# An antibody Fv against a Gimesia DUF4258 protein

The starting design was an antibody Fv set against a DUF4258 domain-containing protein from Gimesia. All structures here were modelled, and each outcome reflects a computed assessment of the interface, not a measured affinity.

Target sequence: MPTTHTAEKRVRRAEEYRTRFQTKRDPEALNWILKNRLHSGMSRNSVEKEIGEEGEFQEASKWLKATGGTFRTSDDAYRWGPDESGRSVYLIFRDDVLVNFDPKDFDLD

Starting design: VH: EVQLVESGGGLVKPGGSLKLSCAASGFTFEDALISWVRQSPEKRLEWVAEVNLDKNSAYYPDTLTGRFTISRDNAKNTLYLEMTSLRSEDTAMYYCASDYEDKDYWGQGTLVTVSA VL: DIVMTQSPSSLAVSVGEKVTMSCRSSQSMPVEVGGKLLIAWFQQKPGQSPKMLIYWASTRYSGVPDRFTGSGSGTDFTLTISSVQAEDLAVYYCKQLGPRNTFGGGTKLEIK

Co-folded model of the target and the binder:
């Protein structure tokens, strides 16, 4: 009972944030999704579904990894943004799987 | 030890073409990230190509797309920058550079002069 | 594309003086990745190729003396040389480290 109601609230909250980012480029919404909905090991398709839009492909570089992550020249980067504040986020994929990702890098609140 | 050596610069007339070389040594060429950067006579630096040799991909600033293209010869560990429809504003020293491992490497540059 | 604007275009100081130069990005915010600001500073001495001094806005590249300090956030970034030396005669460039980036126009440092 309570878990079903709580799960429905979490789905609505994620949908609201996806819409806010898609339509208003809301920095709080994107940051919330990155912190609360993503983890290493997700496929790129799953990441795009959680954010609510496709990322823009970017050439990867060693400068685009999370603190303590690794870099391989075979890695792909995808950019989301800029948001309303001008911030962009690069997510790194290795064999189409999210790597070099730590939700704590997005503890901005 | 990593070395990058540019060559192929010279004098060319407007509208002409030129092919620059970047010969690399001291690292695995097929896994390299190599950039072309040019410096105008006014000392302005402009990034003109980024190349991922592992993925066989190249990326250019929007302002240069269509005129500059990348090719390679793996047997010679050499990256080429082909420049077409050259203009006087393309006159510059052209460097290749790489950030192999945690190091920043630059070649000596090759001079391209576009003048009537 | 993001335009990087540096100021001043040139300055002259005596050995031992403090120097501050700035770099501003044309969009309101710089590119960030995992909390790292994607801004670097390069030094080019006369007749030499550029070399990296600072990356991630404030991290010194290997072998760079601690008189060089990078700082800033948002769209405004600063390179400071706490006590200028004669060998610091150079043009200094900022650059966005993102895949589609540009250099600033440079700040020429002269020694009186």
């Amino acid at each position: 009972m309570p878990t079903t109601h709580t799960a429905e609230k979490r789905v609505r909250r994620a949908e609201e944030y996806r819409t806010r980012f898609q339509t208003k480029r809301d920095p709080e919404a994107l940051n919330w999704i990155l912190k609360n909905r993503l983890h290493s090991g997700m496929s790129r398709n799953s990441v795009e579904k959680e954010i609510g839009e496709e990322g823009e492909f970017q050439e990867a570089s060693k400068w685009l990894k999370a603190t303590g992550g690794t870099f391989r020249t075979s890695d792909d980067a995808y950019r989301w943004g800029p948001d309303e504040s001008g911030r962009s986020v690069y997510l790194i994929f290795r064999d189409d799987v999210l790597v070099n990702f730590d939700p704590k890098d997005f503890d901005l609140d | 030890e990593v070395q990058l050596v540019e060559s192929g610069g010279g004098l060319v007339k407007p509208g002409g073409s030129l092919k620059l070389s970047c010969a690399a040594s001291g690292f695995t060429f097929e896994d390299a990230l190599i950039s072309w950067v040019r410096q105008s006579p006014e000392k302005r630096l402009e990034w003109v190509a980024e190349v991922n040799l592992d993925k066989n991909s190249a990326y250019y600033p929007d302002t240069l797309t269509g005129r500059f293209t990348i090719s390679r010869d793996n047997a010679k560990n050499t990256l080429y920058l082909e420049m077409t429809s050259l203009r006087s504003e393309d006159t510059a020293m052209y460097y290749c550079a790489s950030d192999y491992e945690d190091k920043d490497y630059w070649g000596q540059g090759t001079l391209v002069t576009v003048s009537a | 594309d993001i335009v990087m604007t540096q100021s001043p275009s040139s300055l002259a100081v005596s050995v031992g003086e403090k120097v501050t130069m700035s770099c501003r990005s044309s969009q309101s915010m710089p590119v960030e990745v995992g909390g790292k600001l994607l801004i670097a500073w390069f030094q080019q001495k006369p007749g030499q190729s550029p070399k990296m001094l600072i990356y991630w806005a404030s991290t010194r590249y290997s072998g760079v003396p601690d008189r060089f300090t990078g700082s800033g956030s948002g769209t405004d970034f600063t390179l400071t040389i706490s006590s200028v030396q004669a060998e610091d005669l150079a043009v200094y460039y900022c650059k966005q480290l993102g895949p589609r980036n540009t250099f600033g126009g440079g700040t020429k440092l002269e020694i009186k």

Numbering is sequential along each chain, not by an antibody scheme. Heavy CDR-H1 and CDR-H2 met target Glu59 and the Thr73–Asp76 stretch, while CDR-H3 reached target Lys62. The light chain surrounded target Trp63 and extended over Leu64, Arg87 and Tyr90. Each variant was compared with the reference, the best design up to that point.

## The CDR-H2 loop

Methionine in place of heavy Asn52, with phenylalanine in place of heavy Tyr59, was predicted to impair binding. Asn52 had hydrogen-bonded to target Glu59 and the Thr73 backbone, whereas Tyr59 had no stable partner. The variant could not be placed reliably, but losing the amide seemed the likelier cause.

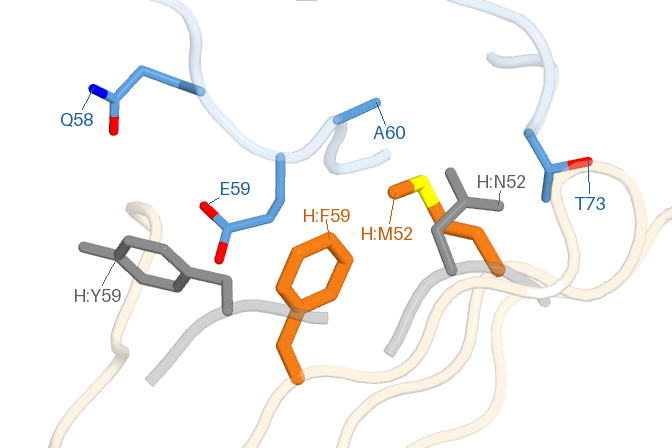
Methionine at heavy 52 and phenylalanine at heavy 59 with target Gln58, Glu59, Ala60 and Thr73, showing old side chains in gray, new ones in orange and target residues in blue. These views use one predicted model apiece and draw its polar contacts as dashes; the discussion ignores those that don't recur across predictions.

With asparagine in place of heavy Asp54 and glycine in place of heavy Lys55, computed binding went down sharply. Asp54 had hydrogen-bonded to target Thr73 and Ser74, and Lys55 had formed a salt bridge with target Asp76. No dependable model emerged, though glycine could not have supplied that charge pairing.

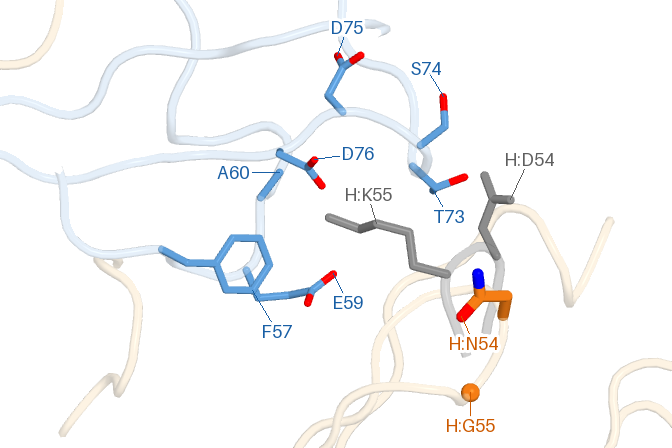
Asparagine at heavy 54 and glycine at heavy 55, overlaid on the earlier pose, near target Glu59 and Thr73–Asp76.

## CDR-L1 and the heavy-chain contacts at Thr73

Tyrosine in place of light Glu32 was predicted to strengthen binding, and this variant became the reference. A salt bridge with target Arg87 gave way to glancing contacts with target Ser88, Val89, Tyr90 and Phe106. That largely nonpolar patch may have preferred an uncharged residue, although such faint contacts hardly explained the gain.

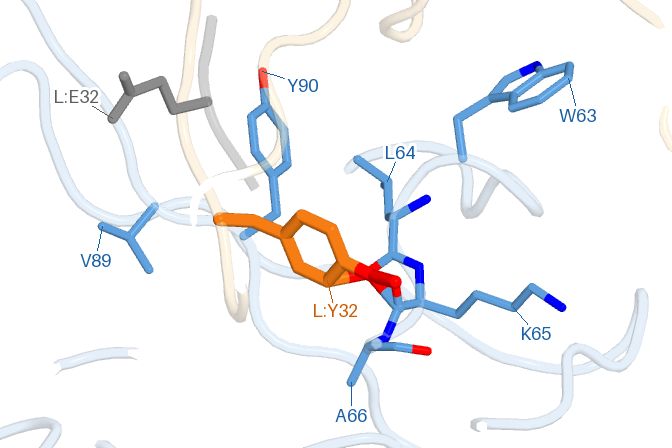
Tyrosine at light 32, with the old binder overlaid on the new pose, near target Trp63–Ala66, Val89 and Tyr90.

Isoleucine in place of heavy Asn52 was computed to be strongly unfavorable. Its hydrocarbon side chain could not reproduce the hydrogen bond to the target Thr73 backbone, and the complex was left uncertain. Together with the methionine variant, this suggested a need for a polar group here.

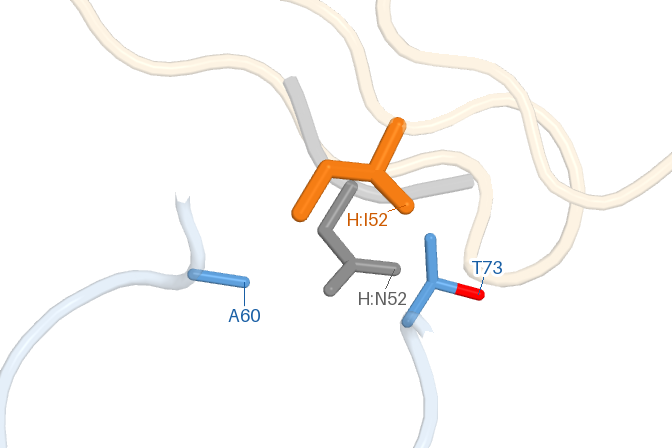
Isoleucine at heavy 52 beside target Ala60 and Thr73.

Tryptophan in place of heavy Leu33 was predicted to be harmful. Leucine had rested against target Phe71 and Thr73, while the indole lay against target Glu59 instead, perhaps too bulky for the original spot.

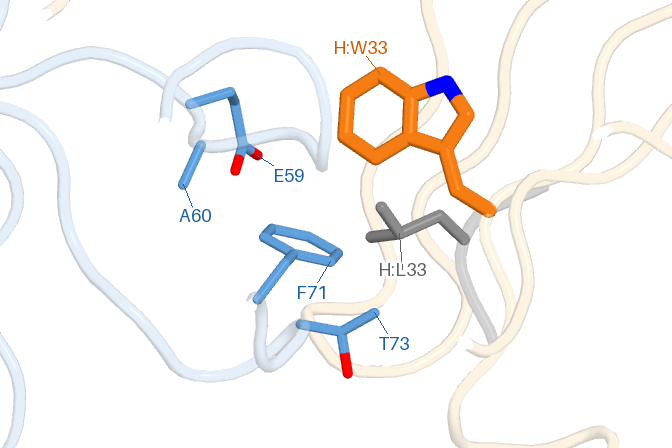
Tryptophan at heavy 33 among target Glu59, Ala60, Phe71 and Thr73.

Valine in place of light Tyr32 left computed binding about level, so tyrosine stayed. Valine touched target Leu64 and Tyr90, while light Val31 and Val33 picked up target Arg87 and Ala66, respectively. In this reference, an aromatic ring was apparently dispensable.

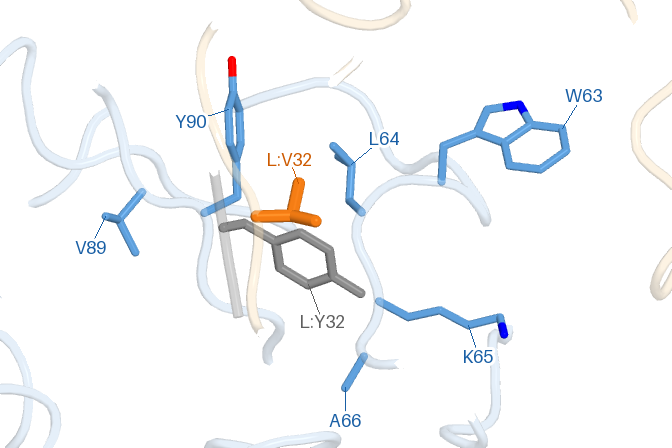
Valine at light 32 near target Trp63–Ala66, Val89 and Tyr90.

## Around target Lys62 and Trp63

Lysine in place of heavy Asp102, combined with aspartate in place of light framework Tyr55, was predicted to weaken binding. Asp102 had only grazed target Lys62 and Lys65, but Tyr55 had leaned on target Trp63. The binder shifted, bringing the new lysine to target Gly68 and the aspartate to Ala66, and hydrogen bonds to target Lys62 and Thr67 disappeared. Lost aromatic packing or added positive charge near the lysines could have been responsible.

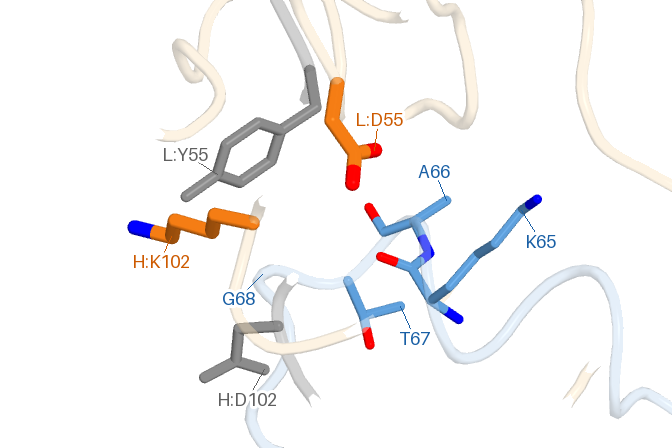
Aspartate at light 55 and lysine at heavy 102, with the old binder overlaid on the new pose, near target Lys65–Gly68.

Computed binding went down with glutamine in place of heavy Asp99 and phenylalanine in place of light Leu38. Asp99 had lain against target Lys62, and Leu38 against target Trp63 and Leu64. Without a trustworthy model, lost charge complementarity could not be distinguished from crowding by the ring.

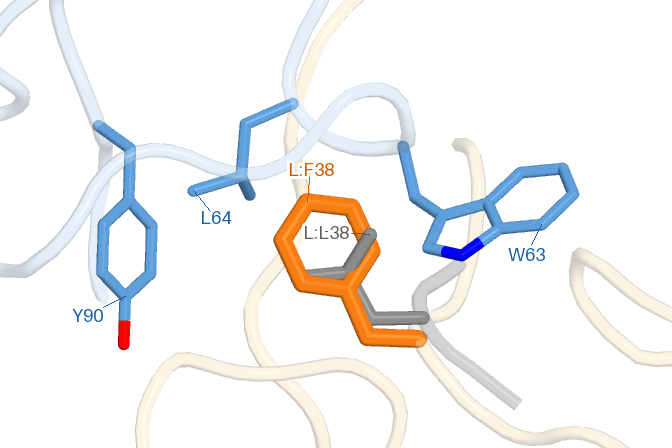
Phenylalanine at light 38 beside target Trp63, Leu64 and Tyr90.

## The light-chain loops and their heavy-chain neighbors

Glycine in place of light Pro30, together with leucine in place of light Gly98, was predicted to improve binding, and both were carried forward. Proline had only brushed target Ser88, whereas glycine, which is flexible and has a backbone NH, made a main-chain hydrogen bond with it. Leu98 nestled against target Gln58, Leu64 and Tyr90, where glycine had made no lasting contact. Either could have outweighed light Leu38 losing touch with target Trp63.

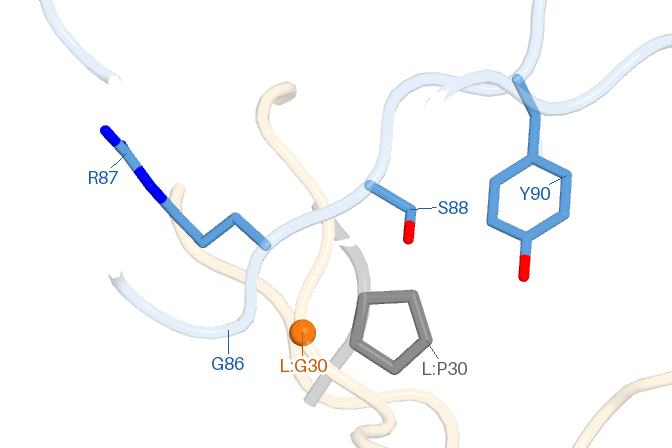
Glycine at light 30 beside target Gly86, Arg87, Ser88 and Tyr90.

Phenylalanine in place of heavy Lys55, with aspartate in place of light Trp56, was predicted to impair binding severely. Lys55 had paired with target Glu59 and Asp76, and Trp56 had packed against target Trp63. Neither replacement held any contact, and new salt bridges from heavy Asp99 and Asp102 to target Lys62 evidently did not compensate.

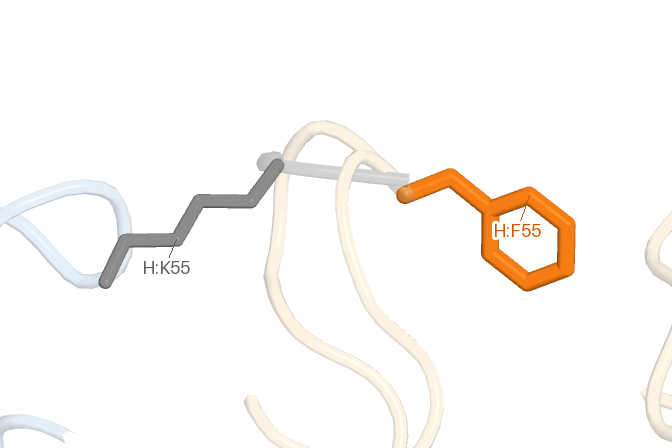
Phenylalanine at heavy 55, with the old binder overlaid on the new pose and no target residue near enough to be drawn.

Asparagine in place of heavy Asp102 and lysine in place of light Ser28 were computed to be unfavorable together. Asn102 gained a backbone hydrogen bond to target Lys62, and Lys28 bonded to the target Ser85 backbone where serine had used Gly86. These contacts did not explain the decline, although both substitutions made the binder more positive near basic target residues.

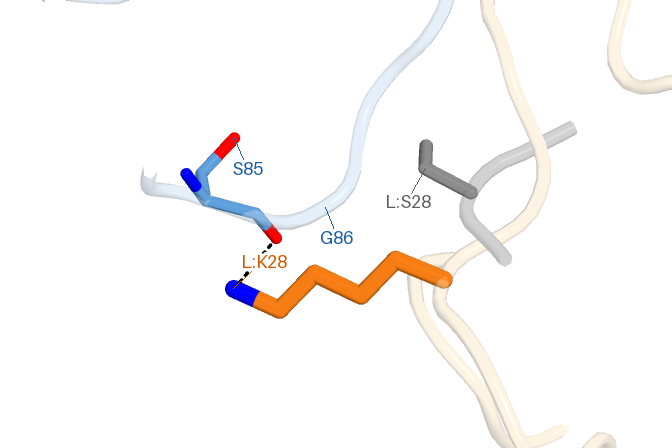
Lysine at light 28, with the old binder overlaid on the new pose, beside target Ser85 and Gly86.

Serine in place of heavy Asp54, with threonine in place of light Val31, was predicted to be helpful and gave the next reference. Serine kept aspartate's hydrogen bonds and added one to the target Thr73 backbone, while threonine sat against target Tyr90 as valine had. A small neutral hydroxyl may have suited the Thr73 loop, but neither substitution was tested alone.

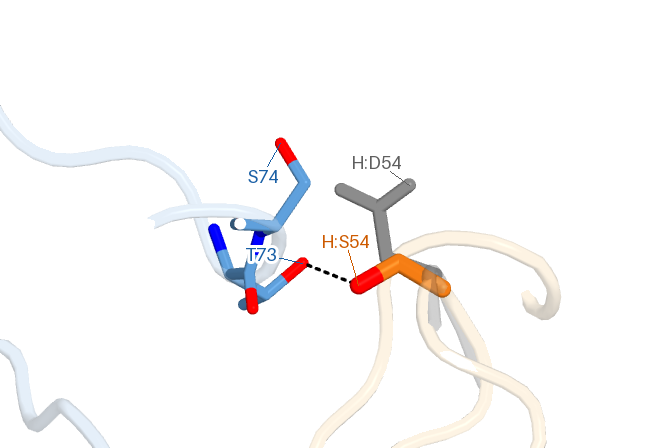
Serine at heavy 54 beside target Thr73 and Ser74.

Proline in place of light Gly30 and glutamine in place of light Tyr32 were predicted to weaken binding greatly. In this reference, Tyr32 had been tucked among target Leu30, Asn31, Leu34, Val89 and Phe106, hydrogen-bonding to target Asp83 and the Pro27 backbone. Glutamine reached only target Leu64, and both positions lost their main-chain bonds to target Ser88. Proline may have prevented the loop shape that seated the ring.

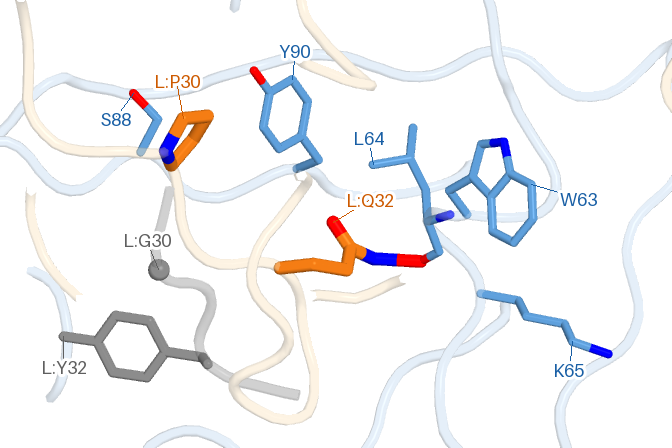
Proline at light 30 and glutamine at light 32, with the old binder overlaid on the new pose, near target Trp63–Lys65, Ser88 and Tyr90.

Tyrosine in place of light Ser28, plus histidine in place of light Thr31, was predicted to be harmless, but offered no gain and was not kept. Tyr28 still touched target Gly86 without serine's hydrogen bond. His31 retained target Tyr90, reached Val89 and bonded to the Leu64 backbone, so the changes may have offset each other.

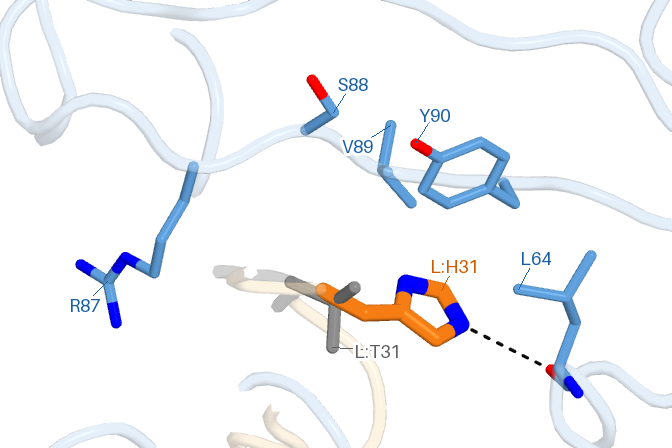
Histidine at light 31 among target Leu64 and Arg87–Tyr90.

## CDR-H3, CDR-L3 and CDR-H1

Computed binding scarcely moved with glutamate in place of heavy Asp99 and valine in place of light Leu98, and the reference stood. Glutamate preserved the negative charge beside target Lys62 and the hydrogen bond to Trp63, and gained one to Ser61. The shorter valine kept target Gln58 and Leu64 but lost Tyr90.

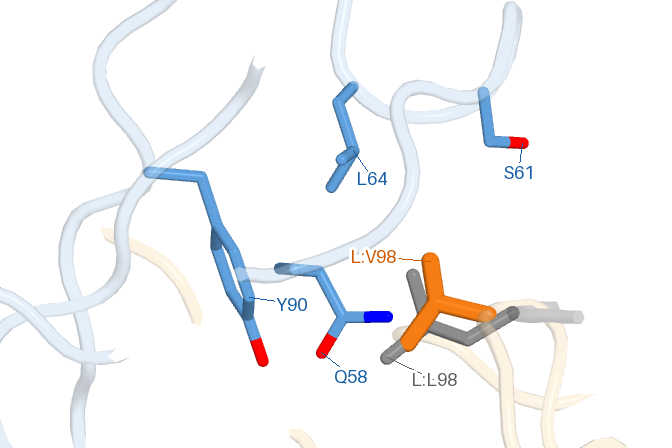
Valine at light 98 near target Gln58, Ser61, Leu64 and Tyr90.

Isoleucine in place of heavy Leu33 was computed to be neutral and was not adopted. Both isomers rested against target Thr73, consistent with a site suited to a medium-sized aliphatic group.

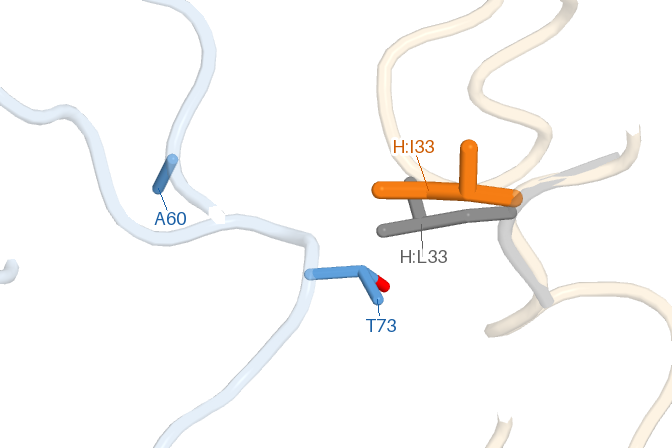
Isoleucine at heavy 33 beside target Ala60 and Thr73.

## What this target wants from a binder

The best design carried heavy Ser54 and light Gly30, Thr31, Tyr32 and Leu98. It was predicted to bind far better than the start, with moderate confidence in the modelled interface.

Final design: VH: EVQLVESGGGLVKPGGSLKLSCAASGFTFEDALISWVRQSPEKRLEWVAEVNLSKNSAYYPDTLTGRFTISRDNAKNTLYLEMTSLRSEDTAMYYCASDYEDKDYWGQGTLVTVSA VL: DIVMTQSPSSLAVSVGEKVTMSCRSSQSMGTYVGGKLLIAWFQQKPGQSPKMLIYWASTRYSGVPDRFTGSGSGTDFTLTISSVQAEDLAVYYCKQLLPRNTFGGGTKLEIK

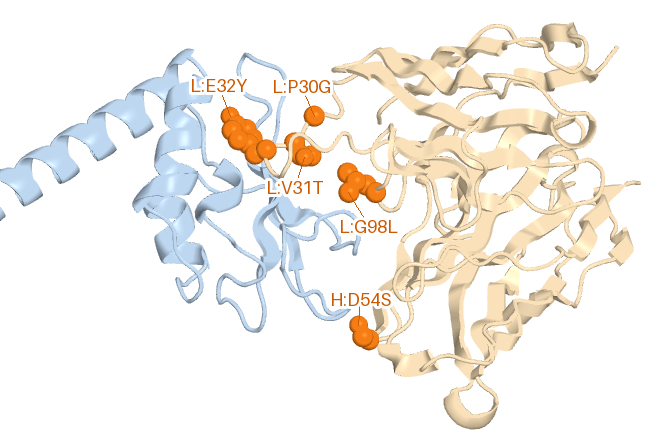
The whole final complex, with the target pale blue, the binder pale orange and side chains that differ from the start as orange spheres.

On the heavy chain, the predictions favored polar residues facing target Glu59 and Thr73–Asp76: asparagine at 52, serine at 54 and lysine at 55. They also favored leucine or isoleucine at 33, and acidic residues at 99 and 102 near target Lys62.

On the light chain, they favored glycine at 30 against the target Ser88 backbone, with tyrosine at 32 reaching the nonpolar pocket by the target's helices. Leucine or valine suited 98 beside target Leu64, and aromatic residues suited 55 and 56 against target Trp63. Light 28 and 31 appeared more tolerant.

The clearest things to avoid were a hydrophobic residue at heavy 52 and tryptophan at heavy 33. Evidence from paired substitutions, which was less direct, also argued against removing heavy Lys55, putting aspartate at light 55 or 56, adding positive charge, or restoring proline at light 30.